# Reshaping a minibinder against a DUF4873 protein

The target is a DUF4873 domain-containing protein from Mycobacteriales.

Target sequence: MSTPADDAHFHDDPHEESDYIGPATIIVRGTEIEVDVELRGYREPIDGIFRWIGRAQPNAELAEIVGDLQRMPAVIRTPHSSREGHVGDVDFWGRYRVIGKSTPPFKVATELADVEAAE

Starting binder: SIIKIIKIIKIIKFFIKYAIKIIKYYLKKLSGGGNDDEDDDFEMEVIDMKEEMEELIKAFIELVIELIRELQ

Computed backbone of the complex, before any changes:
Amino acid sequence: MSTPADDAHFHDDPHEESDYIGPATIIVRGTEIEVDVELRGYREPIDGIFRWIGRAQPNAELAEIVGDLQRMPAVIRTPHSSREGHVGDVDFWGRYRVIGKSTPPFKVATELADVEAAE
Amino acid sequence: SIIKIIKIIKIIKFFIKYAIKIIKYYLKKLSGGGNDDEDDDFEMEVIDMKEEMEELIKAFIELVIELIRELQ
Repeated sequence: MSTPADDAHFHDDPHEESDYIGPATIIVRGTEIEVDVELRGYREPIDGIFRWIGRAQPNAELAEIVGDLQRMPAVIRTPHSSREGHVGDVDFWGRYRVIGKSTPPFKVATELADVEAAE
Repeated sequence: SIIKIIKIIKIIKFFIKYAIKIIKYYLKKLSGGGNDDEDDDFEMEVIDMKEEMEELIKAFIELVIELIRELQ
């Protein structure tokens, strides 16, 4: 049965740790803004679509452009790749939410050896 | 202090905002039965909002403790 009591981790559970922590460039309304981000992914079991979400650290330029908007189209670029998504929903600490679908702008662990080697 | 009270009020406003969004999501799910792309995106945001609510609770408790110490 699909009750993974012995599964050390749920590959589709982003609860415990980020998949990427580091620098990024958020391109919004034609402006490139360098900011640190924390991103994580989640694969929806029903449709199999990979979704990614995270937070951009507080940044004055980003705040001037996005303000209190809930979702603004953006490109999220990391050293690994660039992907389209959205930015908005500033939180109490001034961090912006970043969201996207399908291919993320970070490497996704695809082998058990990669995960267990980190242990 | 007044600054800590203002921060507490702001935390409560965010908590209420997130609670309303989550309630609306579940009410729509119960009444509609069908899903669209917006519902899927909101499910990811619900997970993120729950984590932010946990951080808000910690910040609230710290501010309340500090205010109580100021009264003593």

All structures and binding outcomes here are computed, not measured.

## Round 1

The swaps are p.Ile22Phe + p.Glu51Ile. Binder Ile22, in helix 1, has no stable contact, while Glu51, in helix 2, forms a salt bridge with target Arg40.

Predicted binding is worse than that of the starting design, which remains the reference. Phe22 makes no contact either, and Ile51 rests against target His15. Trading a charge pair for an exposed hydrophobic group may contribute.

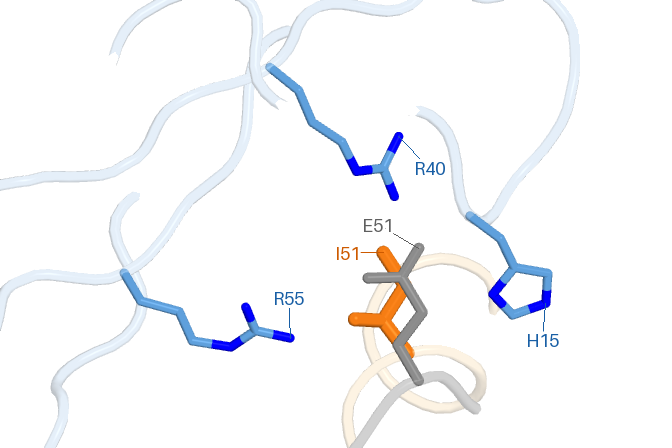
p.Glu51Ile near target His15, Arg40 and Arg55, with the old side chain gray, the new one orange and target residues blue. These views use one predicted model apiece and draw its polar contacts as dashes; the text goes by what most predictions agree on, which may be fewer bonds.

## Round 2

In p.Lys7Phe + p.Met44Gly, the outgoing lysine grazes target Phe92, and the methionine packs against Tyr42 and Ile53 on the target's strands.

The variant is predicted to underperform the reference by a wide margin. The model cannot place it confidently, so its contacts are unknown. Glycine removes a packing side chain and tends to loosen helices, making it the likelier culprit.

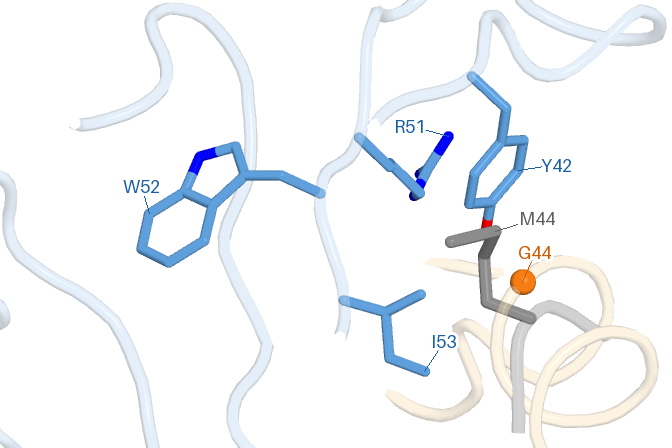
p.Met44Gly with target Tyr42, Arg51, Trp52 and Ile53.

## Round 3

Both swaps in p.Asp40Ala + p.Ile47Arg lie in helix 2. Asp40 has no lasting contact, and Ile47 only brushes target His15 and Arg40.

The variant shows improved predicted binding and becomes the reference. Ala40 packs against target Glu44, while Arg47 forms a salt bridge with that glutamate and both packs and hydrogen-bonds with target Tyr42. Removing a negative charge and adding a positive one plausibly suits this acidic patch, though the credit cannot be divided.

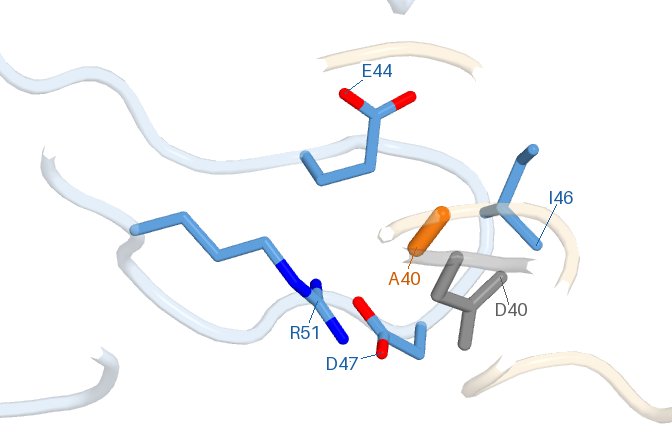
p.Asp40Ala with target Glu44, Ile46, Asp47 and Arg51.

## Round 4

This round combines p.Lys10Leu + p.Phe14Trp + p.Met44Tyr + p.Ala59Trp. Binder Lys10 and Phe14 lean on target Phe92, with Phe14 also touching Asp91. Met44 sits among target Tyr42, Arg51, Ile53 and Ile99, and Ala59 skims target Trp93.

Binding is predicted to be far worse than the reference's. Leu10 almost loses target Phe92, Trp59 reaches it, and Trp14 adds target Val90. Tyr44 exchanges target Ile99 for Trp52. Three bulky rings may fit poorly despite the new contacts.

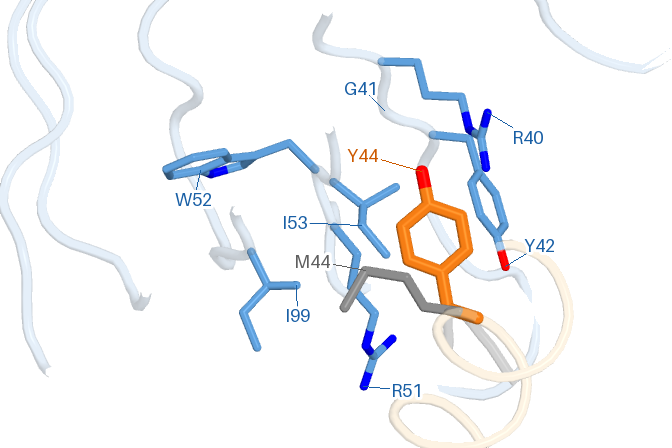
p.Met44Tyr with target Tyr42, Arg51, Trp52, Ile53 and Ile99.

## Round 5

The swaps p.Glu52Ala + p.Glu55Arg remove two helix 2 acids. Glu52 pairs with target Arg55 but lies close to the like-charged Asp91. Glu55 pairs with target Arg95 and packs on Trp93.

The variant's modelled binding parallels the reference, which stays. Ala52 loses contact, and binder Arg55 keeps target Trp93 but faces Arg95's positive charge. Relieved repulsion at target Asp91 and a new bridge from binder Lys17 to target Asp89 may offset the losses.

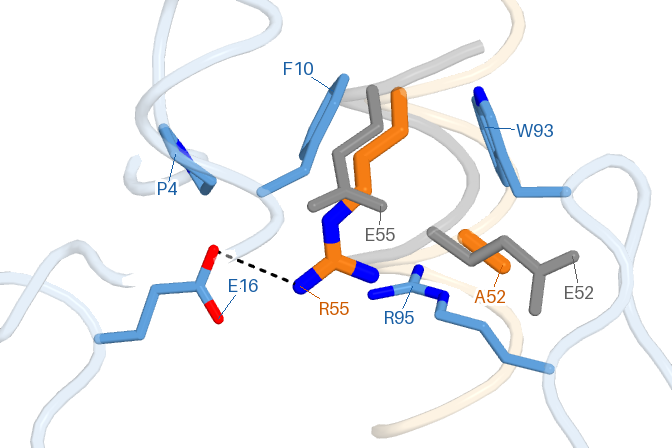
p.Glu52Ala + p.Glu55Arg near target Trp93 and Arg95, with the old binder laid onto the new pose.

## Round 6

Next comes p.Ile11Glu + p.Lys17Pro + p.Glu43Lys + p.Asp48Val. Ile11 packs on target Phe92, Lys17 grazes target Val90, and Glu43 lightly touches target Tyr42, Glu44 and Ile46. Asp48 bridges target Arg55 and Arg97 while resting on Ile53.

The variant shows sharply reduced predicted binding. Lys43 gains a bridge to target Glu44, but Val48 keeps only target Ile53, and Glu11 puts a charge against target Phe92. Pro17, which makes no contact, may distort helix 1, consistent with binder Lys10 leaving that same ring.

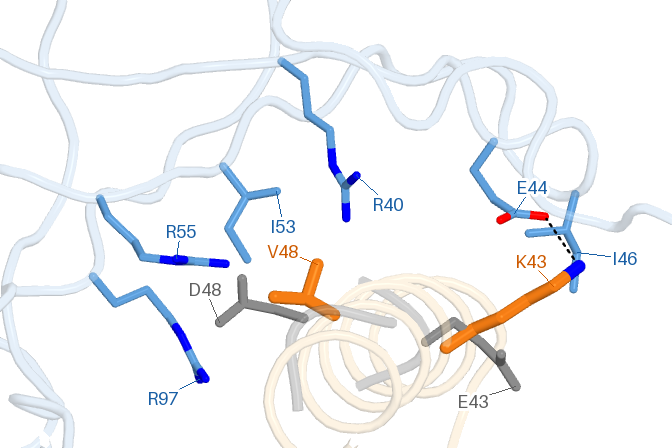
p.Asp48Val + p.Glu43Lys with target Glu44, Ile53, Arg55 and Arg97.

## Round 7

In p.Asp36Glu + p.Asp48Lys, the first swap lengthens a residue touching target Ile46. The second reverses the charge paired with target Arg55 and Arg97.

Predicted binding is on par with the reference, and neither swap is kept. Glu36 retains target Ile46, and Lys48 still packs on target Ile53 despite nearing Arg40. The aspartate's bridges therefore seem dispensable here, perhaps helped by a new hydrogen bond from binder Tyr18 to target Arg55.

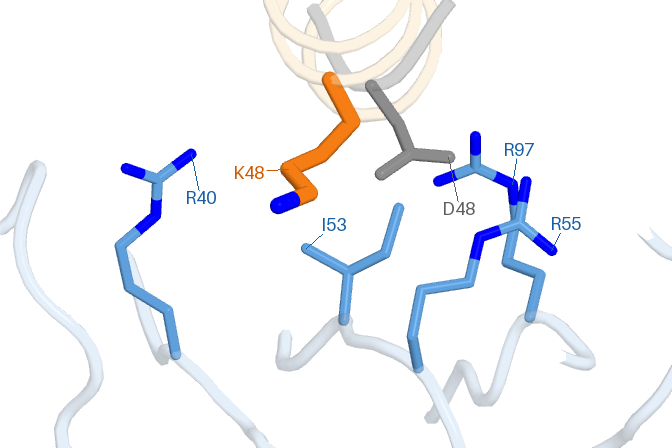
p.Asp48Lys with target Arg40, Ile53, Arg55 and Arg97.

## Round 8

The set is p.Phe14Arg + p.Asp39Leu + p.Glu43Gln + p.Glu51Gly. Phe14 covers target Asp91 and Phe92, Asp39 packs on target Ile46, Glu43 makes only glancing contacts, and Glu51 pairs with target Arg40.

The variant is predicted to match the reference, which is retained. Arg14 bridges target Asp89 and hydrogen-bonds to the backbone of Asp89 and Val90, possibly compensating for lost ring packing and nearby target arginines. Leu39 keeps target Ile46, Gln43 remains marginal, and Gly51 touches nothing.

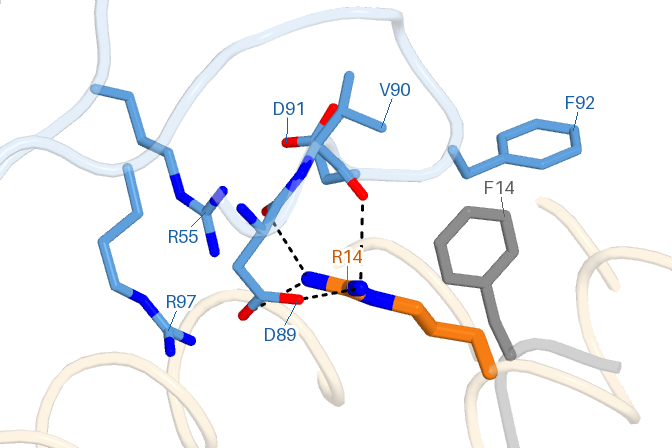
p.Phe14Arg with target Asp89, Val90, Asp91 and Phe92.

## Round 9

Here the swaps are p.Asp36Tyr + p.Asp41Tyr + p.Arg47Ile + p.Leu56Val. Asp36 touches target Ile46, Asp41 bridges target Arg51 and Lys101, and Arg47 engages target Tyr42 and Glu44. Leu56 spans target Phe92 and Trp93.

The variant shows greatly reduced binding in the model. Both tyrosines gain hydrogen bonds, Tyr36 to target Glu44 and Tyr41 to the target backbone at Gly100 and Lys101. However, Ile47 gives up both of arginine's partners, and the shorter Val56 misses target Trp93. Those losses may outweigh the gains.

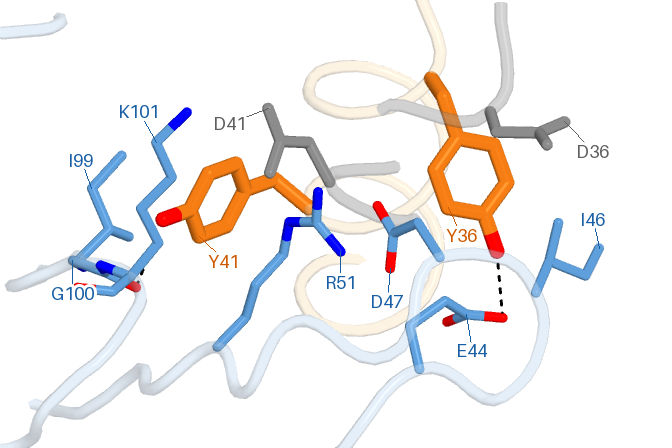
p.Asp41Tyr + p.Asp36Tyr with target Glu44, Ile46, Arg51, Gly100 and Lys101.

## Round 10

In p.Ile23Leu + p.Ala40Glu + p.Arg47Glu + p.Met49Gln, Ile23 has no regular partner and Met49 just reaches target Arg97. Ala40 and Arg47 both meet target Glu44.

Binding is expected to be worse than the reference's. Leu23 and Gln49 change little at the interface. Glu40 now presses a negative charge against target Glu44, and Glu47 loses the salt bridge, so unfavorable electrostatics is a reasonable explanation.

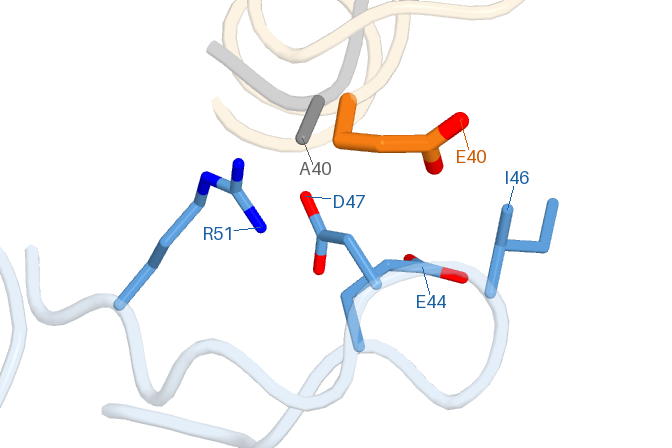
p.Ala40Glu with target Glu44, Ile46, Asp47 and Arg51.

## Round 11

This round tries p.Lys10Asp + p.Phe14Lys + p.Asp41Trp + p.Glu55Phe. Lys10 and Phe14 flank target Phe92, Asp41 pairs with target Arg51 and Lys101, and Glu55 meets target Trp93 and Arg95.

The variant's predicted binding falls short of the reference. Asp10 keeps target Phe92, but Lys14 leaves it and hydrogen-bonds to the backbone of target Val90. Trp41 and Phe55 pack against the target without their predecessors' salt bridges. The combined losses may matter, though no single swap can be blamed.

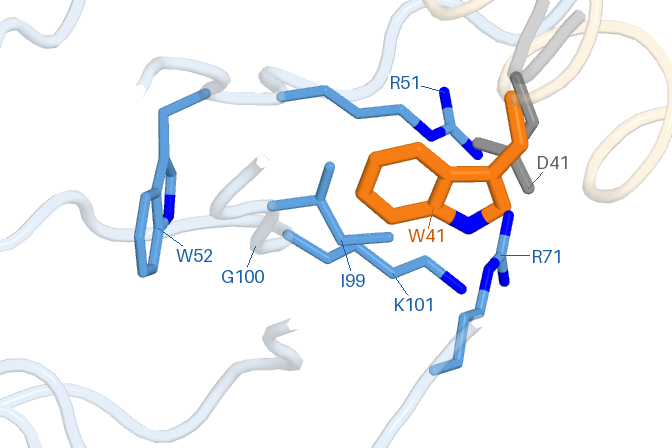
p.Asp41Trp with target Arg51, Ile99, Gly100 and Lys101.

## Round 12

The pair p.Asp41Glu + p.Arg47Ser alters the aspartate bridging target Arg51 and Lys101, and the arginine holding target Tyr42 and Glu44.

The variant shows essentially unchanged predicted binding and is not adopted. Glu41 reaches target Arg71 and packs on Ile99, while Ser47 makes only faint contact. Either Glu41 compensates, or Arg47 matters less than its contacts suggest.

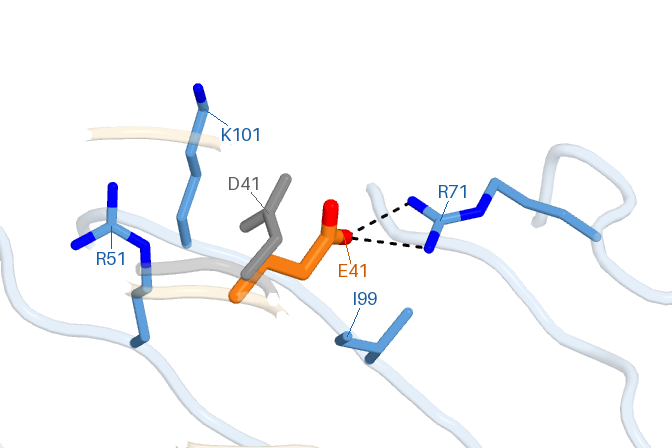
p.Asp41Glu with target Arg51, Arg71, Ile99 and Lys101.

## Round 13

The swaps are p.Ile11Phe + p.Asp36Tyr + p.Glu51Val + p.Leu56Val. Ile11 and Leu56 share target Phe92, and Leu56 also reaches Trp93. Asp36 touches target Ile46, and Glu51 bridges target Arg40.

Modelled binding is far worse than the reference's. Phe11 stays on target Phe92, but Tyr36 loses contact, Val51 merely skims target Arg55, and Val56 again misses target Trp93. Valine looks too short here, although Tyr36 accompanies it in both this round and round 9.

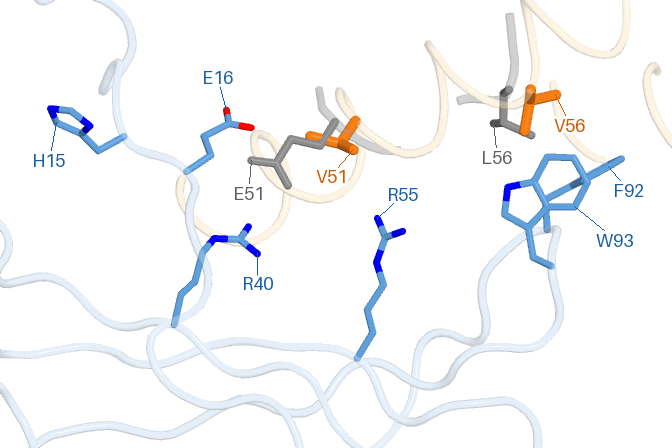
p.Leu56Val + p.Glu51Val with target Arg40, Arg55, Phe92 and Trp93.

## Round 14

Both positions in p.Ile11Pro + p.Leu56Phe face the target's aromatic loop: Ile11 on Phe92, and Leu56 on Phe92 and Trp93.

The variant is predicted to underperform the reference. Both new residues touch target Phe92, but Phe56 misses Trp93. Leucine's shape may matter as much as its size, though proline could also disturb helix 1.

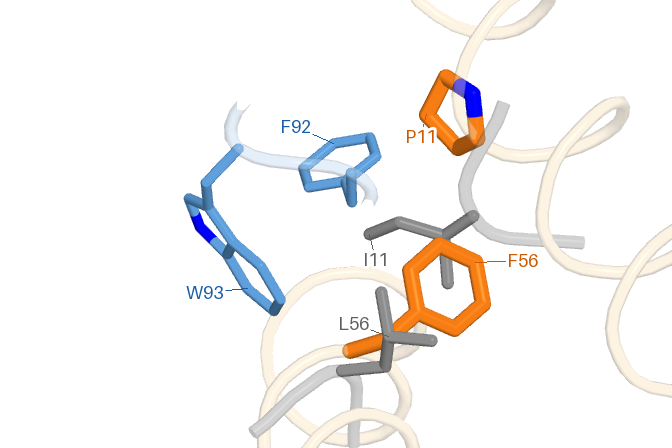
p.Leu56Phe + p.Ile11Pro with target Phe92 and Trp93.

## Round 15

In p.Tyr18Leu + p.Glu55Arg, the tyrosine grazes target Asp91, while the glutamate packs on target Trp93 and bridges Arg95.

The variant shows reduced predicted binding. Leu18 makes no contact, binder Arg55 again confronts target Arg95, and binder Phe14 slips off target Asp91 and Phe92. Since round 5 tolerates the same arginine, the cause may be the lost tyrosine or the absence of Ala52.

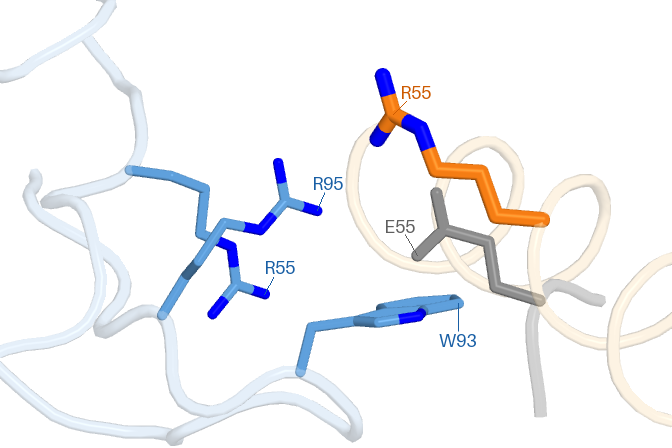
p.Glu55Arg with target Arg55, Trp93 and Arg95.

## Round 16

The combination is p.Ile20Thr + p.Asp39Leu + p.Lys50Met + p.Glu54Lys. Of the outgoing residues, only Asp39 consistently touches the target, at Ile46.

Predicted binding is better than the reference's, so all four swaps carry forward. Leu39 only brushes target Ile46, and the other three remain out of contact. A repulsion between binder Lys21 and target Arg97 disappears, but the contacts do not really explain the gain.

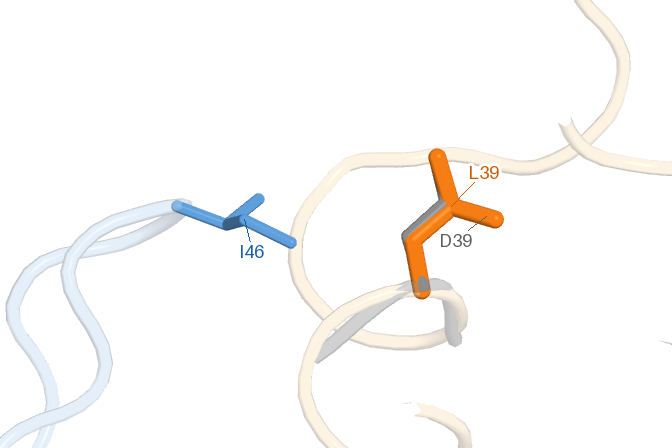
p.Asp39Leu beside target Ile46.

## Round 17

With p.Glu43Leu + p.Asp48Glu, the outgoing Glu43 skims target Glu44, and Asp48 meets target Ile53, Arg55 and Arg97.

The variant's computed binding trails the reference. Leu43 grazes target Ile46. Glu48 bridges target Arg40 and Arg55 and packs on Ile53 and Arg97, while binder Glu51 and Glu52 lose contacts. The longer acid may compete with its neighbors, though round 7 shows that length alone need not hurt.

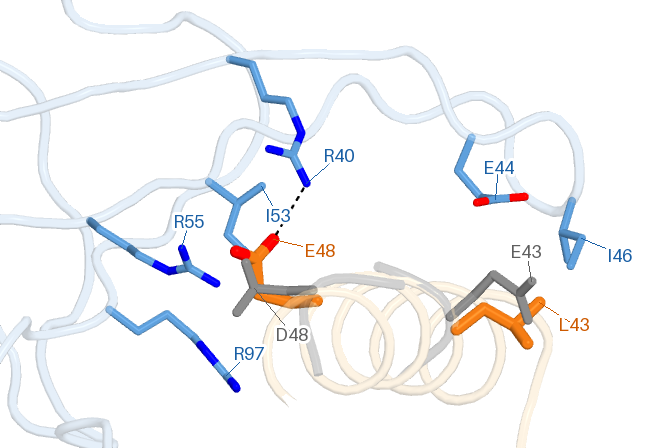
p.Asp48Glu + p.Glu43Leu with target Arg40, Ile46, Arg55 and Arg97.

## Round 18

The swaps p.Ala40Asp + p.Glu51Ile replace the alanine against target Glu44 and the glutamate paired with target Arg40.

The variant shows reduced binding in the prediction. Asp40 sits near target Glu44 and Asp47, and Ile51 packs on target Glu16. Repulsion at position 40 would agree with rounds 3 and 10, but Ile51 also features in round 1's decline.

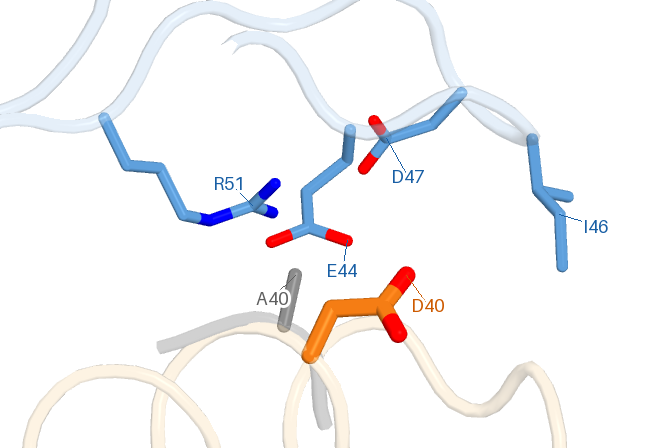
p.Ala40Asp with target Glu44, Ile46, Asp47 and Arg51.

## Round 19

In p.Glu45Ile + p.Met49Asn, Glu45 bridges target Arg71 but lies near the acidic Asp89. Met49 has only a light touch on target Arg97.

Binding is predicted to be better than the reference's, and both swaps are kept. Ile45 packs on target Arg97, Asn49 hydrogen-bonds to it, and binder Asp41 switches from target Arg51 and Lys101 to Arg71. Engaging both the arginine's hydrocarbon stem and its polar tip, while removing a repulsion, could explain the gain.

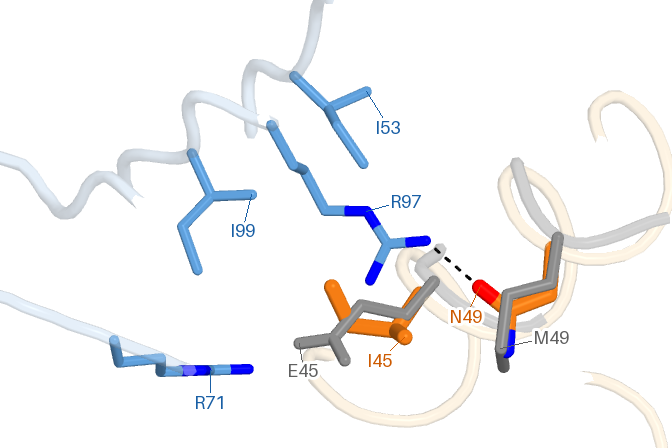
p.Glu45Ile + p.Met49Asn with target Ile53, Arg71, Arg97 and Ile99.

## What this target wants

The best design carries the swaps from rounds 3, 16 and 19. It has a confidently modelled interface and is predicted to bind far better than the start.

Final binder: SIIKIIKIIKIIKFFIKYATKIIKYYLKKLSGGGNDDELADFEMIVRDNMEEMKELIKAFIELVIELIRELQ

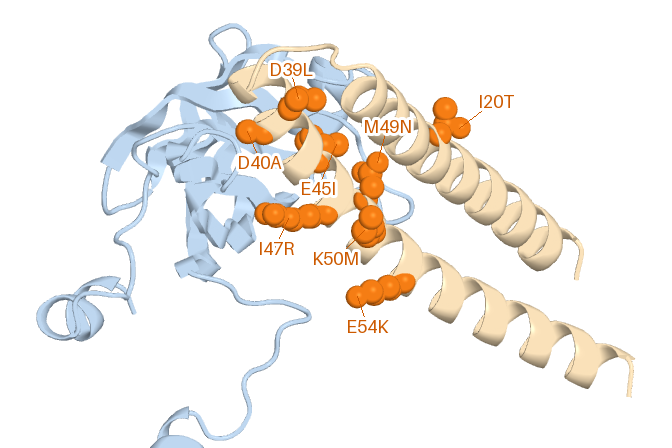
The final complex, with the target pale blue, the binder pale orange and side chains that differ from the start as orange spheres.

The predictions favor two areas of packing. Binder Lys10, Ile11, Phe14 and Leu56 gather around target Phe92, with leucine also reaching Trp93. On the target's strands, flexible Met44 fits against Arg51, Ile53 and Ile99. Most of these assignments rest on combined swaps, so they are tendencies.

Around those areas, the predictions favor locally matched chemistry. Near target Glu44 and Asp47, that means a small, neutral residue at binder position 40, with arginine at 47 suitable but replaceable. Target Arg97 suits a hydrophobic residue at 45 together with a hydrogen-bonding one at 49. Binder acids at 37, 41, 48, 52 and 55 meet the target's basic residues, although several of those bridges can be traded away.

Designs are predicted to fare worse with acids at binder position 40, isoleucine or valine at 51, valine or phenylalanine at 56, glycine or tyrosine at 44, prolines in helix 1, or several bulky aromatics added at once.